Nanobody mutations against a NifU family protein

The surface our nanobody covers on its target, a NifU family protein from Thermoprotei, is a helix flanked by a loop and a strand. Structures and outcomes alike are computed, with nothing measured in a lab. Numbering is sequential along each chain.

Target: MKNLRILAEEVAKIYNEKRAPEANLEIINVDETSSSVIVRITGSFCRTCGVDDWIVDYLYELKEKGIDAKLEDYYIDYEKEEAIAKFVVLGTKEND

Starting nanobody: QVQLQESGGGLVQPGGSLRLSCAASGFAFSDYNMRWYRQAPGEEREFVAFIAHGFGVTNYADSVKGRFTISRDNGKNTLYLQMNSLKPEDTAVYFCVATKHGKVFSWGQGTQVTVSS

The predicted pose of the binder on its target:
Amino acid sequence: MKNLRILAEEVAKIYNEKRAPEANLEIINVDETSSSVIVRITGSFCRTCGVDDWIVDYLYELKEKGIDAKLEDYYIDYEKEEAIAKFVVLGTKEND
Amino acid sequence: QVQLQESGGGLVQPGGSLRLSCAASGFAFSDYNMRWYRQAPGEEREFVAFIAHGFGVTNYADSVKGRFTISRDNGKNTLYLQMNSLKPEDTAVYFCVATKHGKVFSWGQGTQVTVSS
Repeated sequence: MKNLRILAEEVAKIYNEKRAPEANLEIINVDETSSSVIVRITGSFCRTCGVDDWIVDYLYELKEKGIDAKLEDYYIDYEKEEAIAKFVVLGTKEND
Repeated sequence: QVQLQESGGGLVQPGGSLRLSCAASGFAFSDYNMRWYRQAPGEEREFVAFIAHGFGVTNYADSVKGRFTISRDNGKNTLYLQMNSLKPEDTAVYFCVATKHGKVFSWGQGTQVTVSS
């Protein structure tokens, strides 16, 4: 039986297997009521790098696991070299 | 081979509009996230707008939110920037950029936008 936190953590593990140490993703909050997941991404940031790519890559990995989601909002702090992003899960493809 | 070519720049009065285009060739445009950056004389390049290859994700610098709209047409391999309510502060060379997985794949050559009365 899988819940949102378990699914989010499974995808985070896959994300990190592919992208660490350049980008490291941590689940920092899961809200089952709103189906939301908040992540922290850390890594080597620069202002002309593709940091937004790292955030979108979590959506890509979710989709690869049959999880339909959207990115609700995110913030990049180049001085702290971290990003915080909120995703909302819209559904899964396990029924089809 | 790989090429990003901007167009649509020019001279415009404050409050005016311009639409920039960035034509892509030599790679699978639809697989890449796209960005606009700009650089004014004596300044560092600054982020303007981002559009992901999918998921409906866009993002904008605070200075352009509500005035600029990024879009893409994957059938034409073209990225756009609709620029409305232009201000003198928007004067810069505008560059399109293709990225994937946090890495820059290619930069465009740039197009000049000048906003002055």

The target's helix begins with acidic D52, D53 and D57, which meet binder side chains from all three CDRs. Further along, target V56, L59, Y60 and K63 form a ledge under binder F55. Each step mutates the best design so far and is compared with it.

We begin with H53Y+G54S+F105L, at binder positions with no steady target contact. Owing to these mutations, the modelled complex strengthens, and we keep them. Binder Y53 grazes target V56 and Y60, and binder N59 gains a hydrogen bond to target D52. These small changes do not clearly explain the gain.

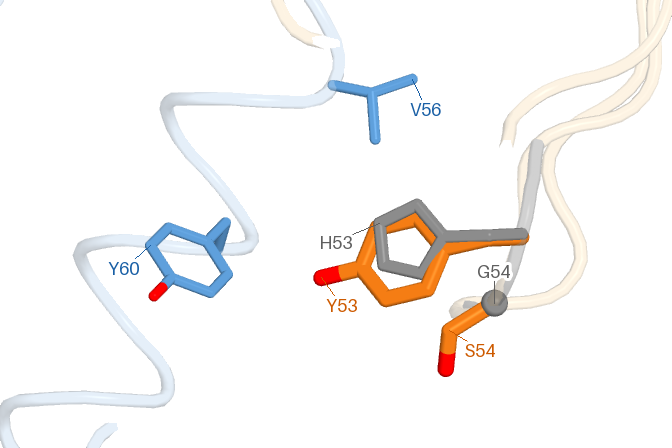
H53Y and G54S near target V56 and Y60, with old side chains gray, new ones orange and target residues blue. Throughout, dashed lines are the polar contacts of just the one model drawn; only those that persist from model to model count as bonds in the text.

In N33T+F55L+T99S, binder N33 and T99 start out hydrogen-bonded to target D53, and F55 lies on the ledge. Predicted binding is sharply reduced. No reliable pose emerges, so we cannot tell which mutation matters.

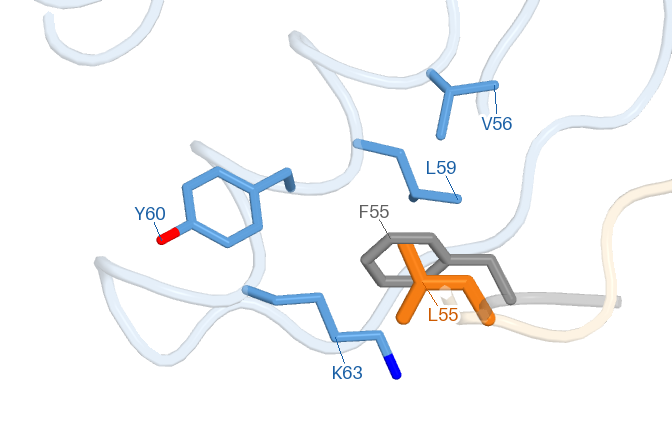
F55L beside target V56, L59, Y60 and K63.

N33S+N59V replaces two binder asparagines, one bonded to target D53, the other to D52 and Y74. Here is what the pair does: it lowers predicted affinity greatly. The pose becomes uncertain. Serine may fall short of its partner, and valine's side chain cannot hydrogen-bond.

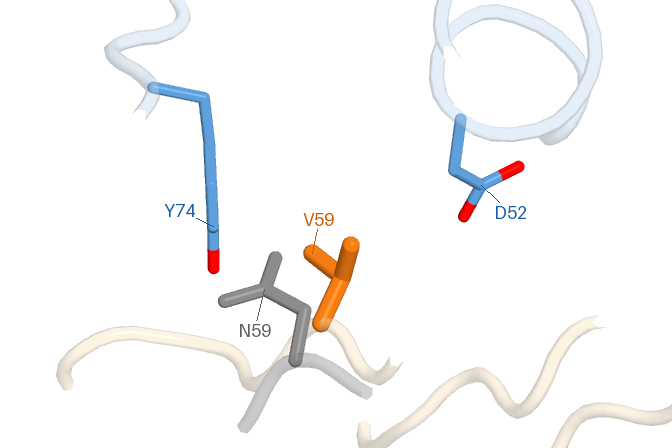
N59V beside target D52 and Y74.

Next is R35K+G102F. Binder R35 forms salt bridges with target D52 and D53, while the backbone of binder G102 bonds to D53. For this pair, computed binding is much lower. Lysine retains only the D53 bridge. Phenylalanine touches target R19, D53 and W54, but the backbone bonds from binder positions 100 and 102 vanish, suggesting that bulk displaces CDR3.

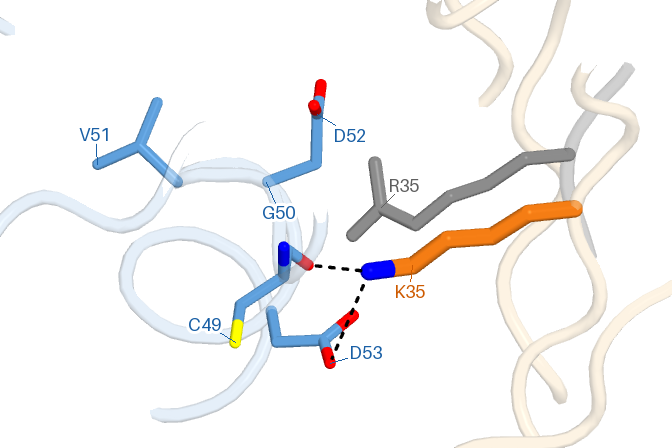
R35K beside target C49, D52 and D53.

R35N+Y53R+G102D alters the same two binder anchors, plus the tyrosine grazing target V56 and Y60. Owing to these mutations, the modelled complex weakens greatly. Its pose is unresolved, but removing a positive charge and adding a negative one near target D53 is plausibly costly.

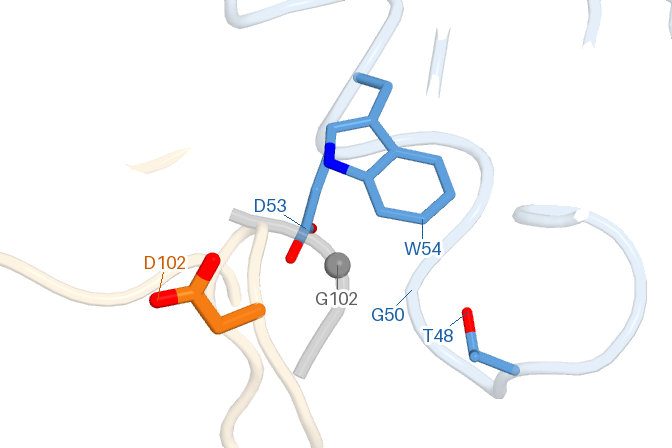
G102D overlaid on the earlier pose, near target G50, D53 and W54.

In Y53G+S54D+T99S, binder Y53 only brushes the ledge, S54 has no steady partner, and T99 bonds to target D53. Predicted binding improves, and all three mutations carry forward. Serine preserves the D53 bond, while binder D54 rests on target Y60 and pairs with K63. That new salt bridge is a likely contributor.

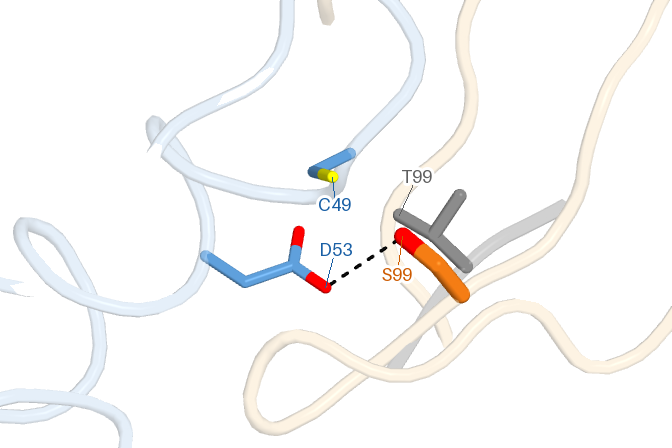
T99S beside target C49 and D53.

F50I+S99K changes a binder ring lying against target D52 and V56, and the serine bonded to D53. This lowers predicted affinity steeply, leaving no trustworthy pose. Lysine suits an acidic patch in charge, but may be too long here, and isoleucine lacks the ring's flat face.

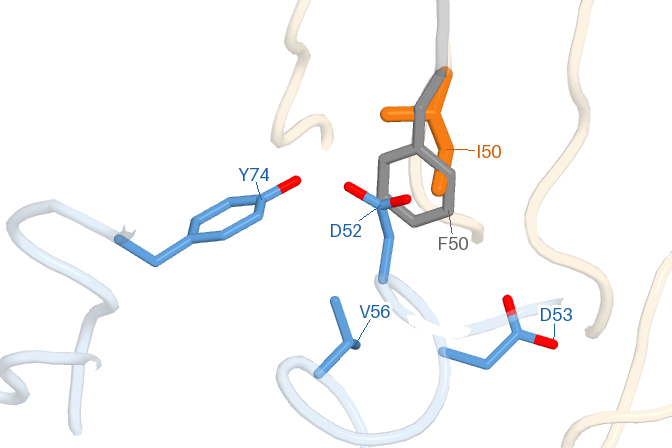
F50I overlaid on the earlier pose, near target D52, V56 and Y74.

D54W+N59Y replaces the binder's partner for target K63 and its asparagine bonded to D52 and Y74. For these mutations, computed binding is far lower. The binder has no dependable placement, perhaps because large rings cannot reproduce those polar contacts.

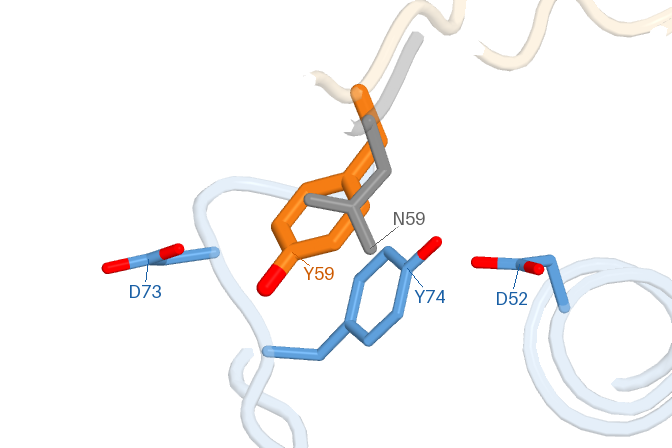
N59Y beside target D52, D73 and Y74.

D54I+F55Y+V104T involves binder D54, paired with target K63, F55 on the ledge, and V104, which skims target T48. Owing to this trio, the modelled complex weakens markedly. The salt bridge disappears, and binder Y55 holds target L59 and K63 but loses V56 and Y60. Poorer coverage of the ledge may contribute.

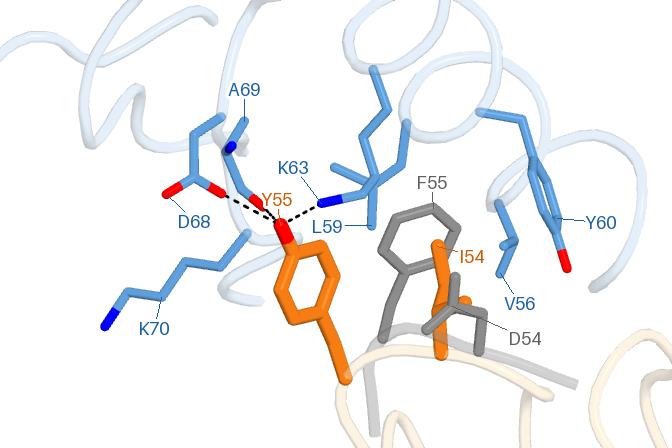
F55Y and D54I beside target V56, L59, Y60 and K63.

With G53V+S99N+H101R, the outgoing binder residues respectively brush target Y60, bond to D53 and bond to D57. Predicted binding is heavily reduced. No clear pose remains; all three replacements are larger, so crowding is one possibility.

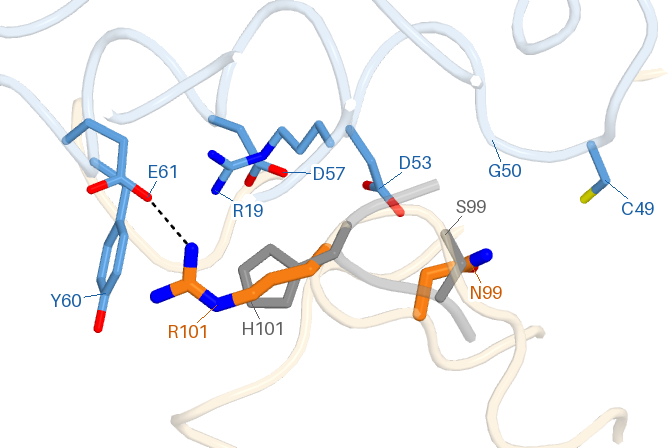
H101R and S99N near target D53, D57 and Y60.

Now take F50Y+N59R. Binder F50 lies against target D52 and V56, and N59 bonds to D52 and Y74. The pair raises predicted affinity and joins the best design so far. Tyrosine keeps the ring contacts and adds a hydrogen bond to target D53. Binder R59 leans on target Y74 and takes over the D52 salt bridge from binder R35. Giving each aspartate its own arginine may help.

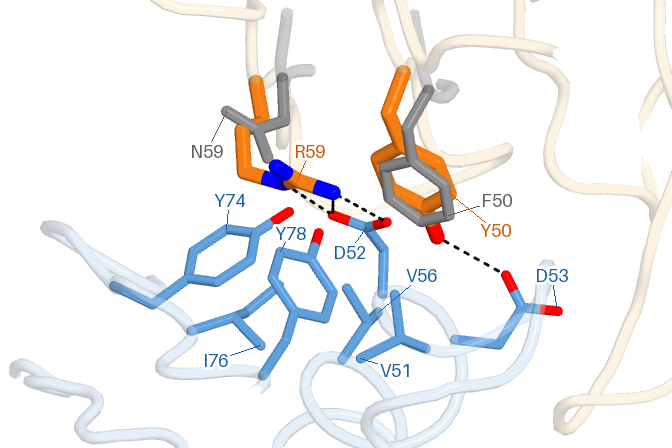
F50Y and N59R beside target D52, D53, V56 and Y74.

D54E+F55L+R59N changes the binder's salt bridges to target K63 and D52, and its ring on the ledge. For this set, computed binding is much lower. Glutamate finds no steady partner despite its charge, leucine misses target V56, and asparagine offers D52 only a hydrogen bond. Reach and shape seem to matter alongside charge.

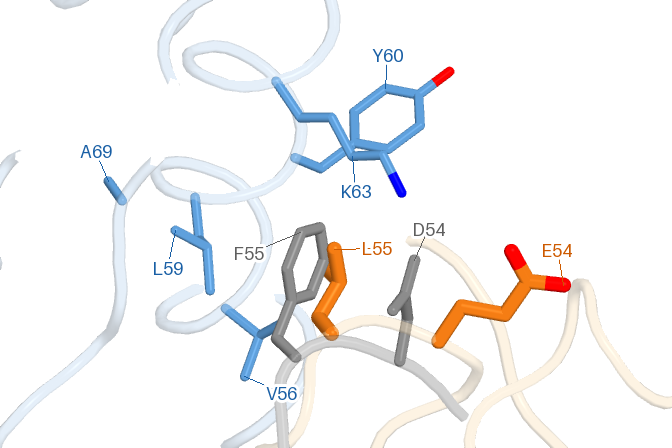
F55L and D54E near target V56, Y60 and K63.

In R35K+G102M, binder R35 begins bonded to the target's C49 backbone and D53, and G102 to D53. Owing to these mutations, the modelled complex weakens substantially. Methionine keeps the backbone bond and touches target W54, but lysine loses both of arginine's bonds. Arginine's broad, branched tip probably spans these partners better.

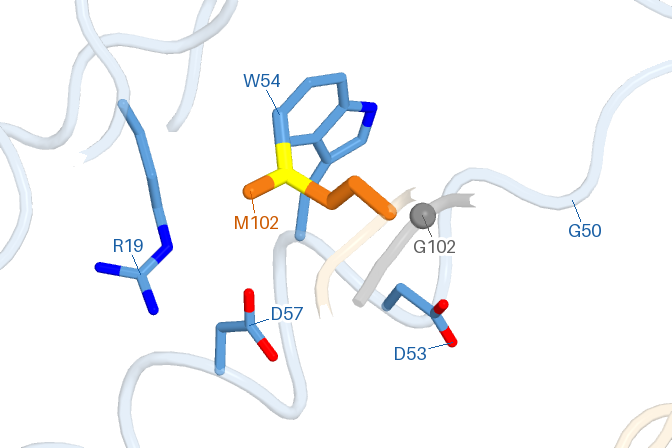
G102M beside target D53 and W54.

N33G+F55M+R59Y replaces binder contacts with target D53, the ledge and D52, respectively. Predicted binding is greatly reduced, with no credible pose. Disturbing three parts of the interface together leaves the cause open.

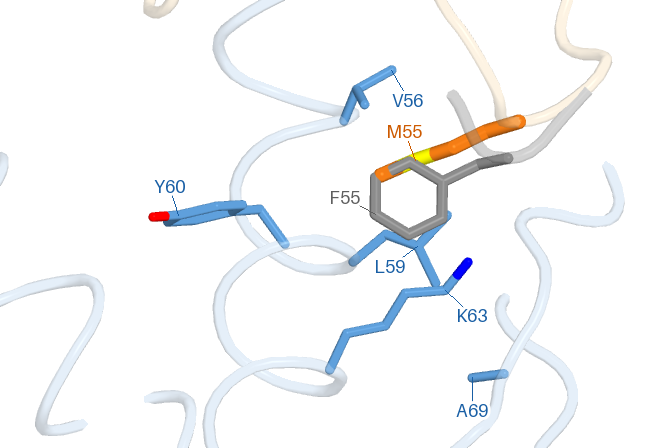
F55M beside target V56, L59, Y60 and K63.

F55Y+S99N+G102F changes the binder's ring on the ledge and two CDR3 residues bonded to target D53. It lowers predicted affinity drastically, and the pose is again unsettled. Each mutation has appeared in an earlier loss, though never alone.

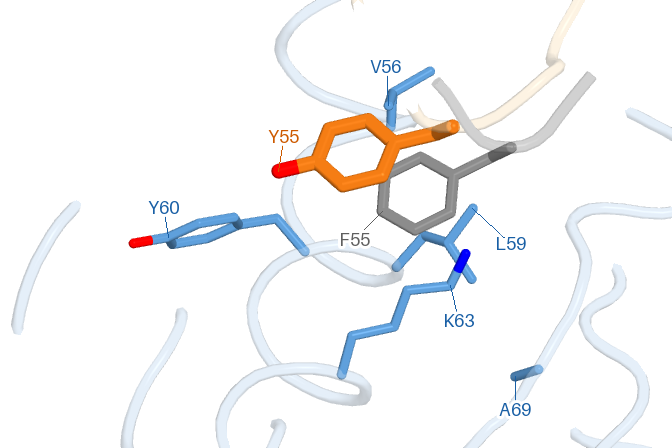
F55Y beside target V56, L59, Y60 and K63.

Y50F+R59N+S99T restores starting residues where binder Y50 and S99 bond to target D53 and R59 pairs with D52. For this reversal, computed binding is far lower. Threonine keeps its bond, but phenylalanine cannot, and binder R35 again serves both aspartates. This supports the proposed value of Y50 and R59 without separating them.

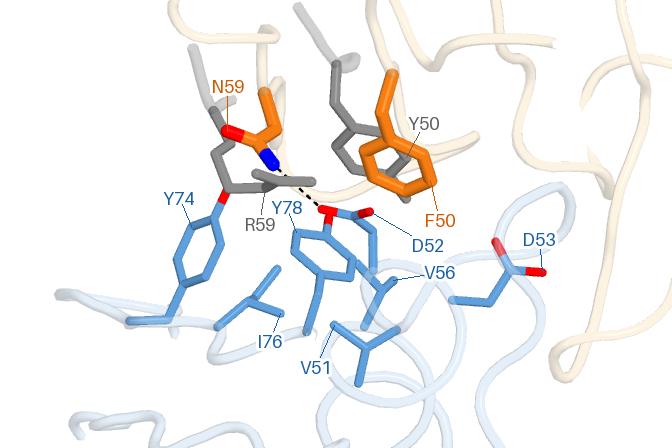
Y50F and R59N beside target D52, D53 and Y74.

Y50E+G102I replaces two binder residues bonded to target D53, the tyrosine also covering D52 and V56. Owing to this pair, the modelled complex weakens severely. No convincing pose forms. Glutamate is likely repelled by the aspartates, and isoleucine may crowd CDR3.

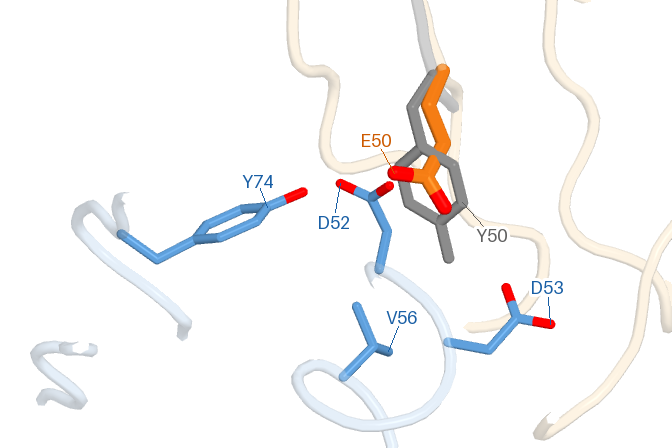
Y50E overlaid on the earlier pose, near target D52, D53 and V56.

The best design overall carries F50Y+H53G+G54D+N59R+T99S+F105L. It is predicted to bind far better than the start, with a confidently modelled interface.

Final nanobody: QVQLQESGGGLVQPGGSLRLSCAASGFAFSDYNMRWYRQAPGEEREFVAYIAGDFGVTRYADSVKGRFTISRDNGKNTLYLQMNSLKPEDTAVYFCVASKHGKVLSWGQGTQVTVSS

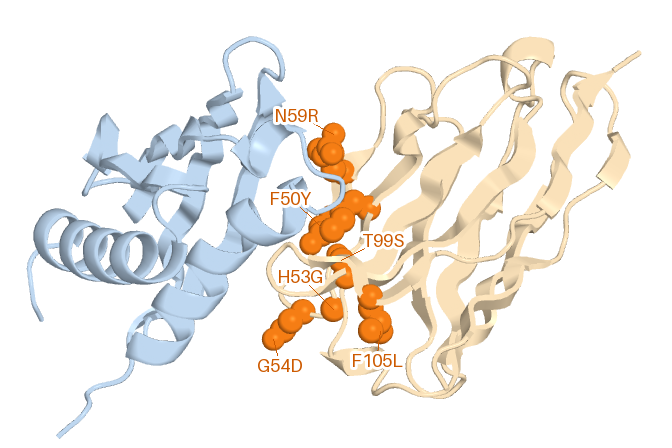
The final complex, with the target pale blue, the binder pale orange and side chains differing from the start as orange spheres.

What does this target want? Mutations always came in groups, so preferences at single positions are inferences. Around target D53, the predictions favor hydrogen-bond donors: binder N33, R35, Y50, a small hydroxyl residue at 99, and the CDR3 backbone, with glycine at 102. They favor binder R59 for target D52 and H101 for target D57. On the ledge, they favor phenylalanine at binder 55, with aspartate at 54 to meet target K63. They argue against acidic residues facing the target's aspartates, lysine in place of binder R35, and added bulk at binder 99 or 102.